Editing a minibinder against a bacterial hydrogenase maturation protease

The target was a bacterial hydrogenase maturation protease: MRLDDFDNDSCLIYGIGNVGRQDDGLGWAFVDWLQALGLCSSSEMQRGYQLLLEDAELISNKKRVLFVDSTKEASVESFTLGRPTPRMDFTFTSHAISIPAIMATCQQCFQRLPEVYVLAIRGYEFGLAMGLTPAAQRNLDGATAHLRGEHWL

The starting binder was: EEPFPLNLEYVKDGDDNRLIVTAQYVDDPDNPPRYILTLRANGHVRIHTIEAKDRSQASIIREIISRIRDFRRRYF

This is the structural model for those sequences.
């Protein structure tokens, strides 16, 4: 998967997170980077603190979707790029809807499912402050280089 | 169709712009089965009764999505 695969008007790039929580701003920073360089300019771009139930309808009208989020998982050294599987959860008792649940809702309610990719970028600090840690910035740089076909360490 | 309680809190721009969404299944002997959808934000409250009898879960979720979208459009 490369950035060029998302440069058309049937695509969506969706940055998730809270920029007021240090490295939780990684998803938004990825979208900021795209826009600053004029990359994927044909794609719809969205930023949000969390997924919304109505995002199931939004993605139902797309052919390809990239979600970008931070991860705290220590097993992720820099970033991961994956394709999640729809998973219906009939009990929405949390404050956040998962990407698999949005995909399942999309499939069940709108009879369509786009190609969905998740870019998860490793973050380290999530306190009440603006700005990425230097380590999170390095991981973002690595992810952007990878998606452009550059060899980043 | 099996009941699905839903309790979501959407944060738009900090804590003061929260939209709280609940959808609670109600089935009692005097009324047809239904979902009570409550939308709450910024001092506004809207309550919708969504009939559940003979409707698929997908149809009910689509109506919930539509009501959320309309509420956000009106009050945000």
């Amino acid at each position: 998967m490369r950035l060029d695969d998302f440069d058309n008007d049937s695509c969506l790039i969706y940055g998730i997170g809270n920029v007021g929580r240090q490295d939780d701003g990684l998803g938004w920073a990825f979208v900021d980077w795209l826009q600053a360089l004029g990359l994927c300019s044909s794609s719809e771009m969205q930023r949000g603190y969390q997924l919304l139930l109505e995002d199931a309808e939004l993605i139902s009208n797309k052919k390809r979707v990239l979600f970008v989020d931070s991860t705290k998982e220590a097993s992720v050294e820099s970033f991961t790029l994956g394709r999640p599987t729809p998973r219906m959860d009939f009990t929405f008792t949390s404050h956040a809807i998962s990407i698999p649940a949005i995909m399942a809702t999309c499939q069940q309610c709108f009879q369509r499912l786009p190609e969905v990719y998740v870019l998860a970028i490793r973050g380290y600090e999530f306190g009440l402050a603006m700005g990425l840690t230097p380590a999170a910035q390095r991981n973002l740089d690595g992810a952007t280089a990878h998606l452009r076909g550059e060899h980043w360490l | 169709e099996e009941p699905f309680p839903l309790n979501l809190e959407y944060v738009k721009d900090g804590d003061d712009n929260r939209l709280i969404v609940t959808a609670q299944y109600v089935d009692d002997p005097d009324n047809p089965p239904r979902y009570i959808l409550t939308l709450r934000a910024n001092g506004h409250v809207r309550i919708h009764t969504i009939e559940a009898k003979d409707r698929s879960q997908a149809s009910i979720i689509r109506e919930i999505i539509s009501r959320i979208r309309d509420f956000r459009r009106r009050y945000f």

All structures and outcomes were computed rather than measured, with each effect judged by comparing predicted interfaces.

The first variant combined Lys12→Tyr and Ala58→Leu and was predicted to bind worse than the starting design, which remained the incumbent. The binder's loop residue Lys12 had grazed target Tyr49, while its helical Ala58 sat against target Gln108 and Cys109. The variant could not be placed reliably. Leucine may have crowded a spot suited to alanine, though either edit could have been responsible.

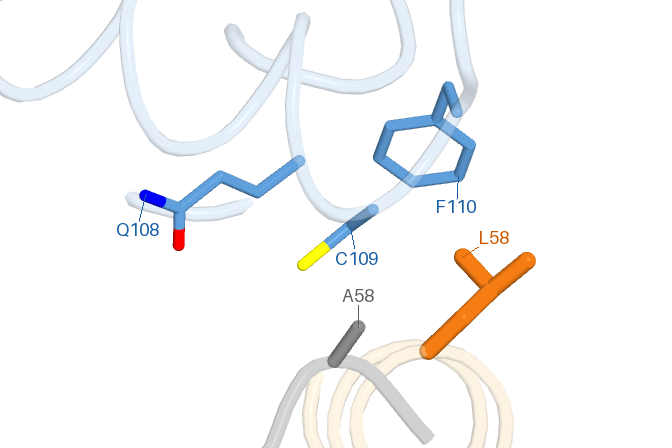
Ala58→Leu beside target Gln108, Cys109 and Phe110, with the old side chain gray, the new one orange and target residues blue. In every panel, a dashed line is a polar contact in that particular model; the description keeps to bonds found in a majority of the models.

With Phe4→Met and Leu6→Tyr, the modelled interaction got weaker. Binder Phe4 had no stable partner, and Leu6, on the first strand, only brushed target Leu53 and Phe92. No dependable pose emerged, and such light contacts did not explain the loss.

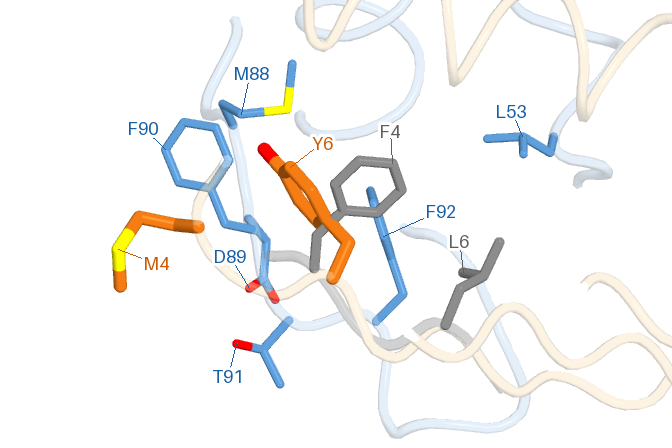
Leu6→Tyr and Phe4→Met, overlaid on the earlier pose, near target Leu53, Phe90 and Phe92.

Gln57→Phe with Arg62→Tyr was inferior by the score. Binder Gln57 had hydrogen-bonded to target Gln108, and Arg62 to the backbone of target Cys109, while also lying against Cys109 and Phe110. The new phenylalanine touched target Met88 and Gln108, and the tyrosine kept only Phe110. Aromatic packing apparently did not repay the lost hydrogen bonds.

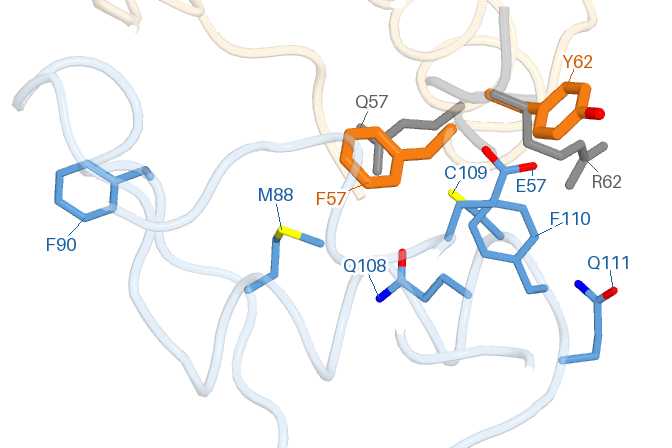
Arg62→Tyr and Gln57→Phe with target Met88, Gln108, Cys109 and Phe110.

Lys12→Arg and Arg72→Lys left predicted binding about the same, and the incumbent stayed. Both edits preserved positive charge: Arg12 still skimmed target Tyr49, and Lys72 kept the salt bridge to target Glu54, suggesting that either basic side chain could serve. Binder Tyr10 also gained a hydrogen bond to Glu54, without evident benefit.

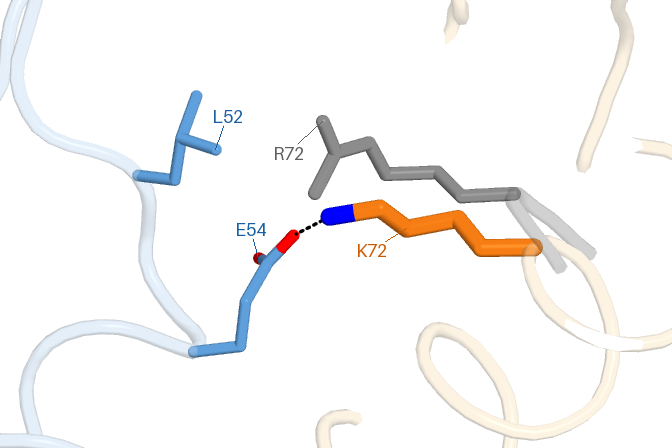
Arg72→Lys with target Leu52 and Glu54.

The variant carrying Tyr10→Asn and Arg72→Val was predicted to bind far worse. Binder Tyr10 had rested on target Leu52 and hydrogen-bonded to the Leu53 backbone, while Arg72 paired with target Glu54. The new pose was uncertain, but asparagine may have been too short to replace tyrosine, and valine cannot form a salt bridge.

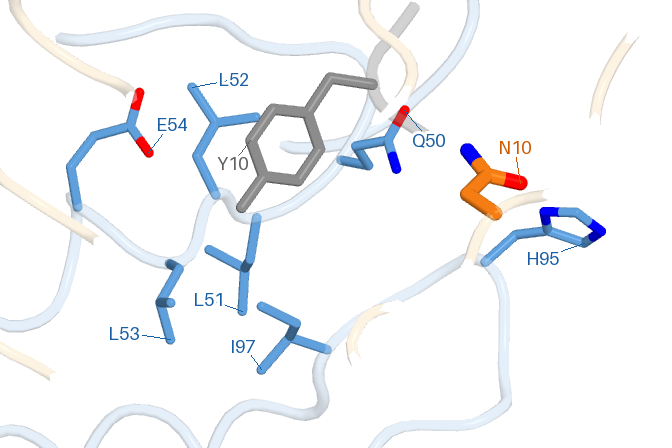
Tyr10→Asn, overlaid on the earlier pose, near target Leu52, Leu53 and Glu54.

Leu8→Glu and Gly14→Trp made the modelled interaction much weaker. Binder Leu8 had made a hydrophobic contact with target Ile97, and Gly14 lay lightly against target Tyr49. No trustworthy placement remained. Burying a carboxylate could have been costly, as could replacing a flexible loop glycine with a bulky ring.

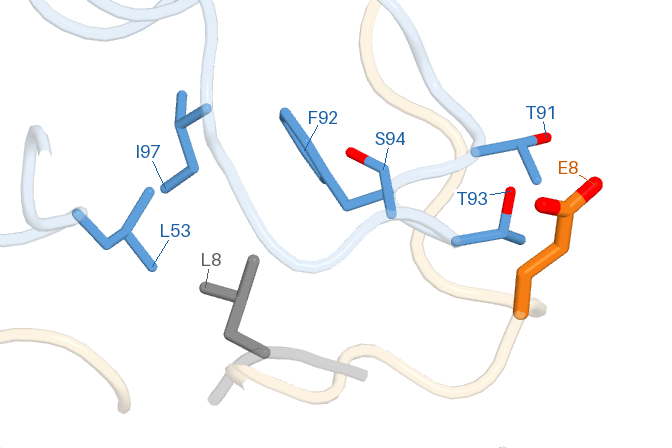
Leu8→Glu, overlaid on the earlier pose, near target Leu53, Phe92 and Ile97.

Arg62→Tyr together with Ile65→His was far inferior by the score. Binder Ile65 had nestled among target Leu53, Glu54 and Phe110, near Arg62's hydrogen bond to target Cys109. The variant had no convincing pose. Polar histidine probably suited this largely hydrophobic patch poorly, compounding the loss of arginine.

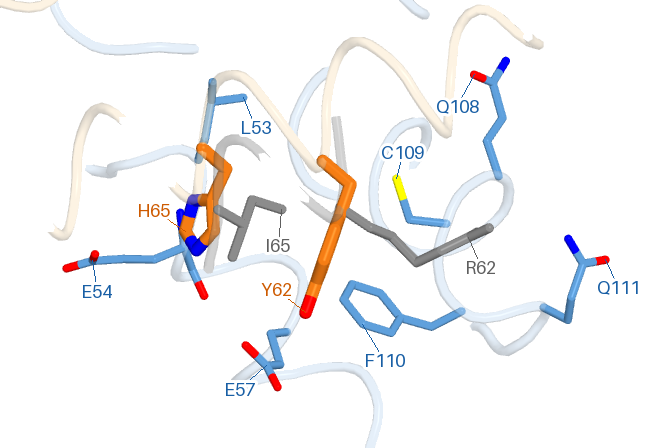
Ile65→His and Arg62→Tyr with target Leu53, Glu54, Cys109 and Phe110.

After Leu6→Glu and Asp13→Lys, the design was predicted to bind worse. The original binder residues made only glancing contacts, Leu6 with target Leu53 and Phe92, and Asp13 with target Tyr49. A charge beside those hydrophobic residues may have been unfavorable, but with the pose unresolved the cause stayed unclear.

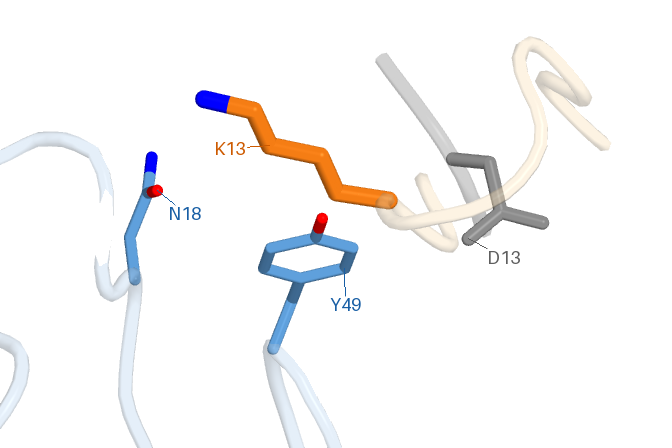
Asp13→Lys, overlaid on the earlier pose, near target Asn18 and Tyr49.

Pairing Ile61→Lys with Ile68→Arg weakened the modelled interaction greatly. On the binder's helix, Ile61 had leaned on target Cys109, and Ile68 just reached target Leu53 and Glu54. The variant could not be positioned with confidence. Both edits put charge on a nonpolar stretch of the helix face, where shedding water on binding was probably expensive.

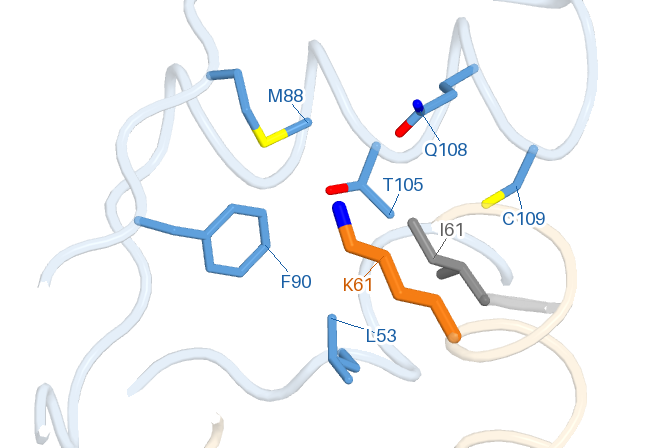
Ile61→Lys with target Phe90, Thr105, Gln108 and Cys109.

Ile65→His and Arg69→Asn gave a variant predicted to bind much worse. Binder Ile65 had contacted target Leu53, Glu54 and Phe110, and Arg69 had formed a salt bridge with target Glu57 that a short, neutral asparagine could not reproduce. Placement was again doubtful. The result added to the suspicion against histidine at 65 without isolating it.

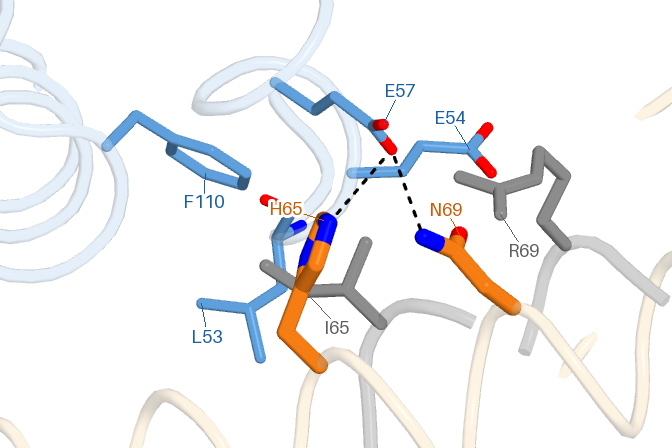
Ile65→His and Arg69→Asn with target Leu53, Glu54, Glu57 and Phe110.

Tyr10→Asp with Gln57→Arg proved greatly inferior by the score. The edits removed binder side chains that had hydrogen-bonded to the target's Leu53 backbone and Gln108, respectively, and left no reliable pose. Aspartate offered little surface to target Leu52 and may also have been repelled by the nearby Glu54.

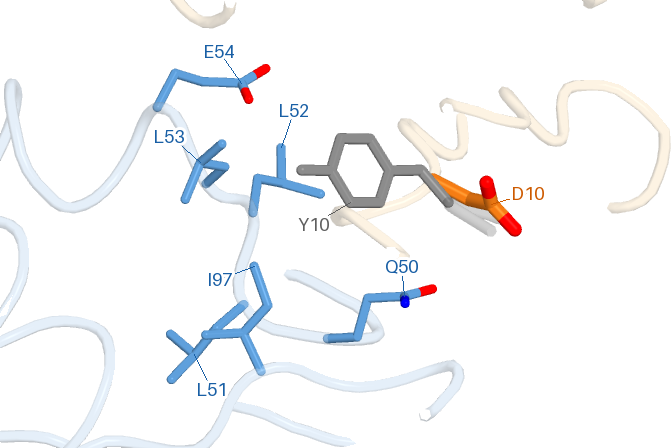
Tyr10→Asp, overlaid on the earlier pose, near target Leu52, Leu53 and Glu54.

With Leu6→Ile and Glu9→Leu, predicted binding worsened. Binder Glu9 had made a backbone hydrogen bond with target Gln50 and another hydrogen bond to His95, whereas Leu9 simply lay against target Ser94. Binder Ile6 and Leu8 now pressed on target Phe92, Ile65 reached target Glu57, and Tyr10 traded its bond to the target's Leu53 backbone for one to Glu54. The added packing seemingly failed to offset the polar contacts lost along the strand.

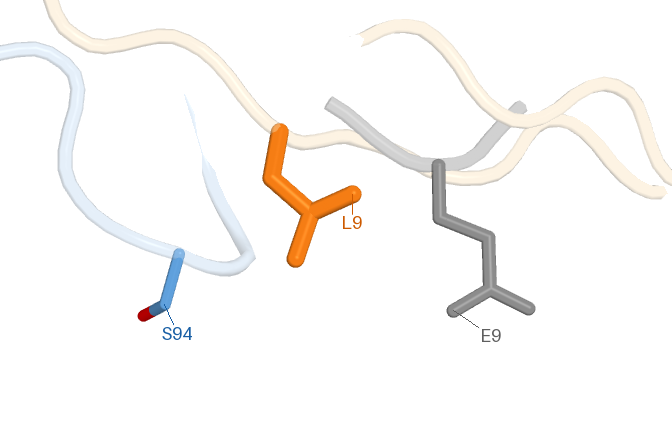
Glu9→Leu beside target Ser94, with the old binder overlaid on the new pose.

Ile64→Val and Ile65→Val made the modelled interaction far weaker. Binder Ile64 had been at the fringe of target Leu53, while Ile65 fitted against target Leu53, Glu54 and Phe110. Each edit removed just one carbon, yet the pose became uncertain, suggesting that filling the space mattered as well as being hydrophobic.

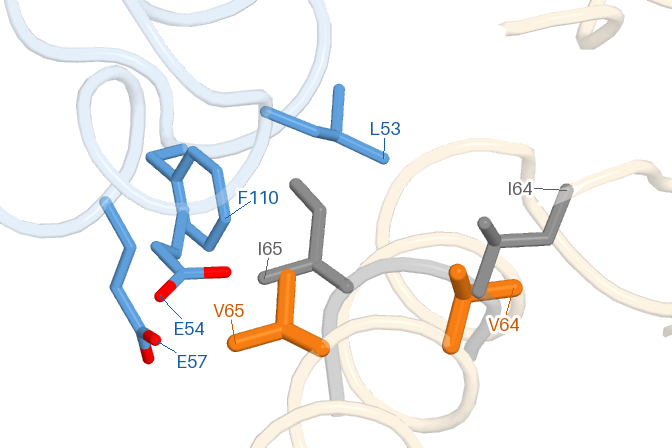
Ile65→Val and Ile64→Val with target Leu53, Glu54, Glu57 and Phe110.

The Tyr10→Pro and Arg62→Met variant was predicted to bind far worse. Neither new side chain could donate the hydrogen bonds that the old ones had made to the target's backbone at Leu53 and Cys109. Proline may also have distorted the binder's strand, although there was no dependable pose to check this against.

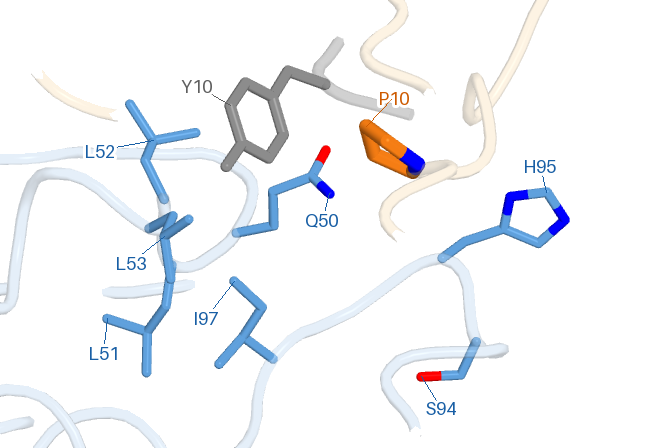
Tyr10→Pro, overlaid on the earlier pose, near target Gln50, Leu52 and Leu53.

Phe4→Ile with Pro5→Asn was far superior by the score and became the incumbent. Binder position 4 still lacked a steady partner, and Asn5 brushed target Thr91 as well as the Phe90 and Phe92 that proline had grazed. Elsewhere, binder Tyr10 gained a hydrogen bond to target Glu54, and Arg72 settled against target Leu52. These small changes did not readily explain so large a gain. Replacing proline frees a backbone NH and allows more conformations, which may have helped the chain align with the target, but neither edit was tested alone.

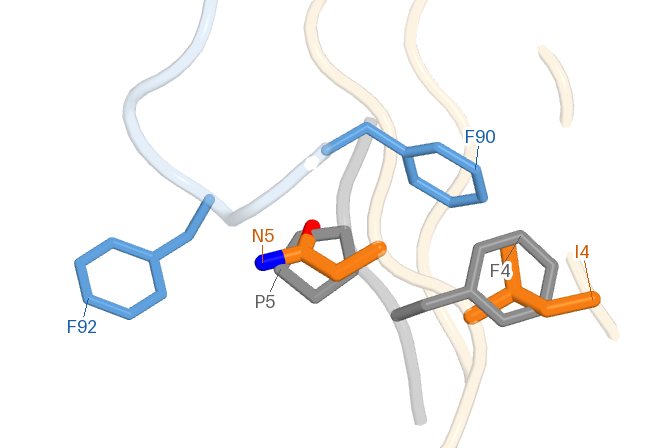
Pro5→Asn and Phe4→Ile with target Phe90 and Phe92.

On that background, Tyr10→Gln and Asp13→Pro made the modelled interaction stronger, and both were carried forward. Binder Gln10 kept the contact with target Leu52 and the hydrogen bonds to the Leu53 backbone and Glu54, so the ring appeared dispensable. Glutamine plausibly had the reach that asparagine and aspartate lacked. Where Asp13 had only skimmed target Tyr49, Pro13 lay against target Trp28, Gly48 and Tyr49, an aromatic patch suited to its nonpolar ring. Binder Lys12 replaced Arg72 against target Leu52, and Asn7 recovered the backbone hydrogen bond to target Phe92 seen in the starting design.

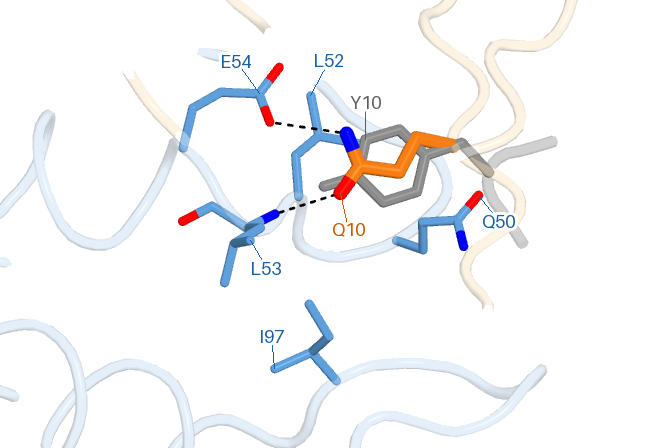
Tyr10→Gln with target Gln50, Leu52, Leu53 and Glu54.

Ile61→Leu and Ile68→Val produced a variant predicted to bind far worse than this incumbent. Binder Leu61 kept target Cys109 but exchanged Phe90 for Gln108, while position 68 stayed marginal to target Leu53 and Glu54. Binder Gln10 lost its hydrogen bonds and Leu8 lost touch with target Leu53, although Arg69 and Arg72 gained packing with target Glu54 and Leu52, respectively. Altered side-chain shapes on the helix may have shifted how the strand sat.

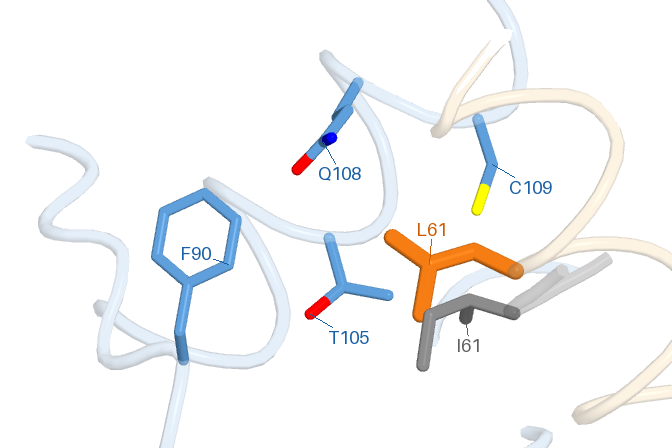
Ile61→Leu with target Phe90, Thr105, Gln108 and Cys109.

The best design overall carried Phe4→Ile, Pro5→Asn, Tyr10→Gln and Asp13→Pro. It had a confidently modelled interface and was predicted to bind far better than the start.

Its sequence was: EEPINLNLEQVKPGDDNRLIVTAQYVDDPDNPPRYILTLRANGHVRIHTIEAKDRSQASIIREIISRIRDFRRRYF

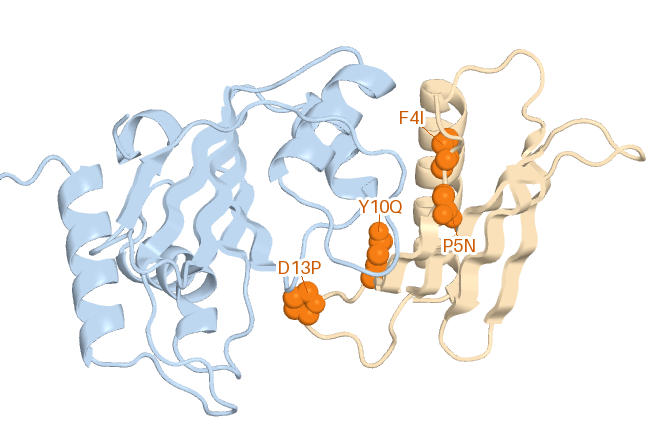
The final complex, with the target pale blue, the binder pale orange and side chains that differ from the start as orange spheres.

The predictions favored a binder that met this target with both a strand and a helix. Along the strand and its flanking loops, binder Asn5 and Asn7 paired backbone to backbone with target Phe92, Asn7 also with Ser94, and binder Glu9 and Val11 made backbone hydrogen bonds with target Gln50. The preferred side chains were a hydrophobic one at 8 for target Leu53, Phe92 and Ile97, a long, neutral hydrogen-bonding one at 10 for target Leu53 and Glu54, and proline at 13 for target Trp28 and Tyr49.

On the helix, they favored a small residue at 58, isoleucine at 61 for target Phe90 and Cys109, and isoleucine at 65 for target Leu53 and Phe110. Arginine at 62 bonded to the target's Cys109 backbone, and positive charges at 69 and 72 matched target Glu57 and Glu54. The predictions argued against proline at binder position 5 or 10, short polar residues at 10, charge at 8 or 61, reshaping the helix isoleucines, and trading hydrogen bonds at 9 or 62 for packing. Because every variant carried paired edits, these preferences for individual positions remained inferences.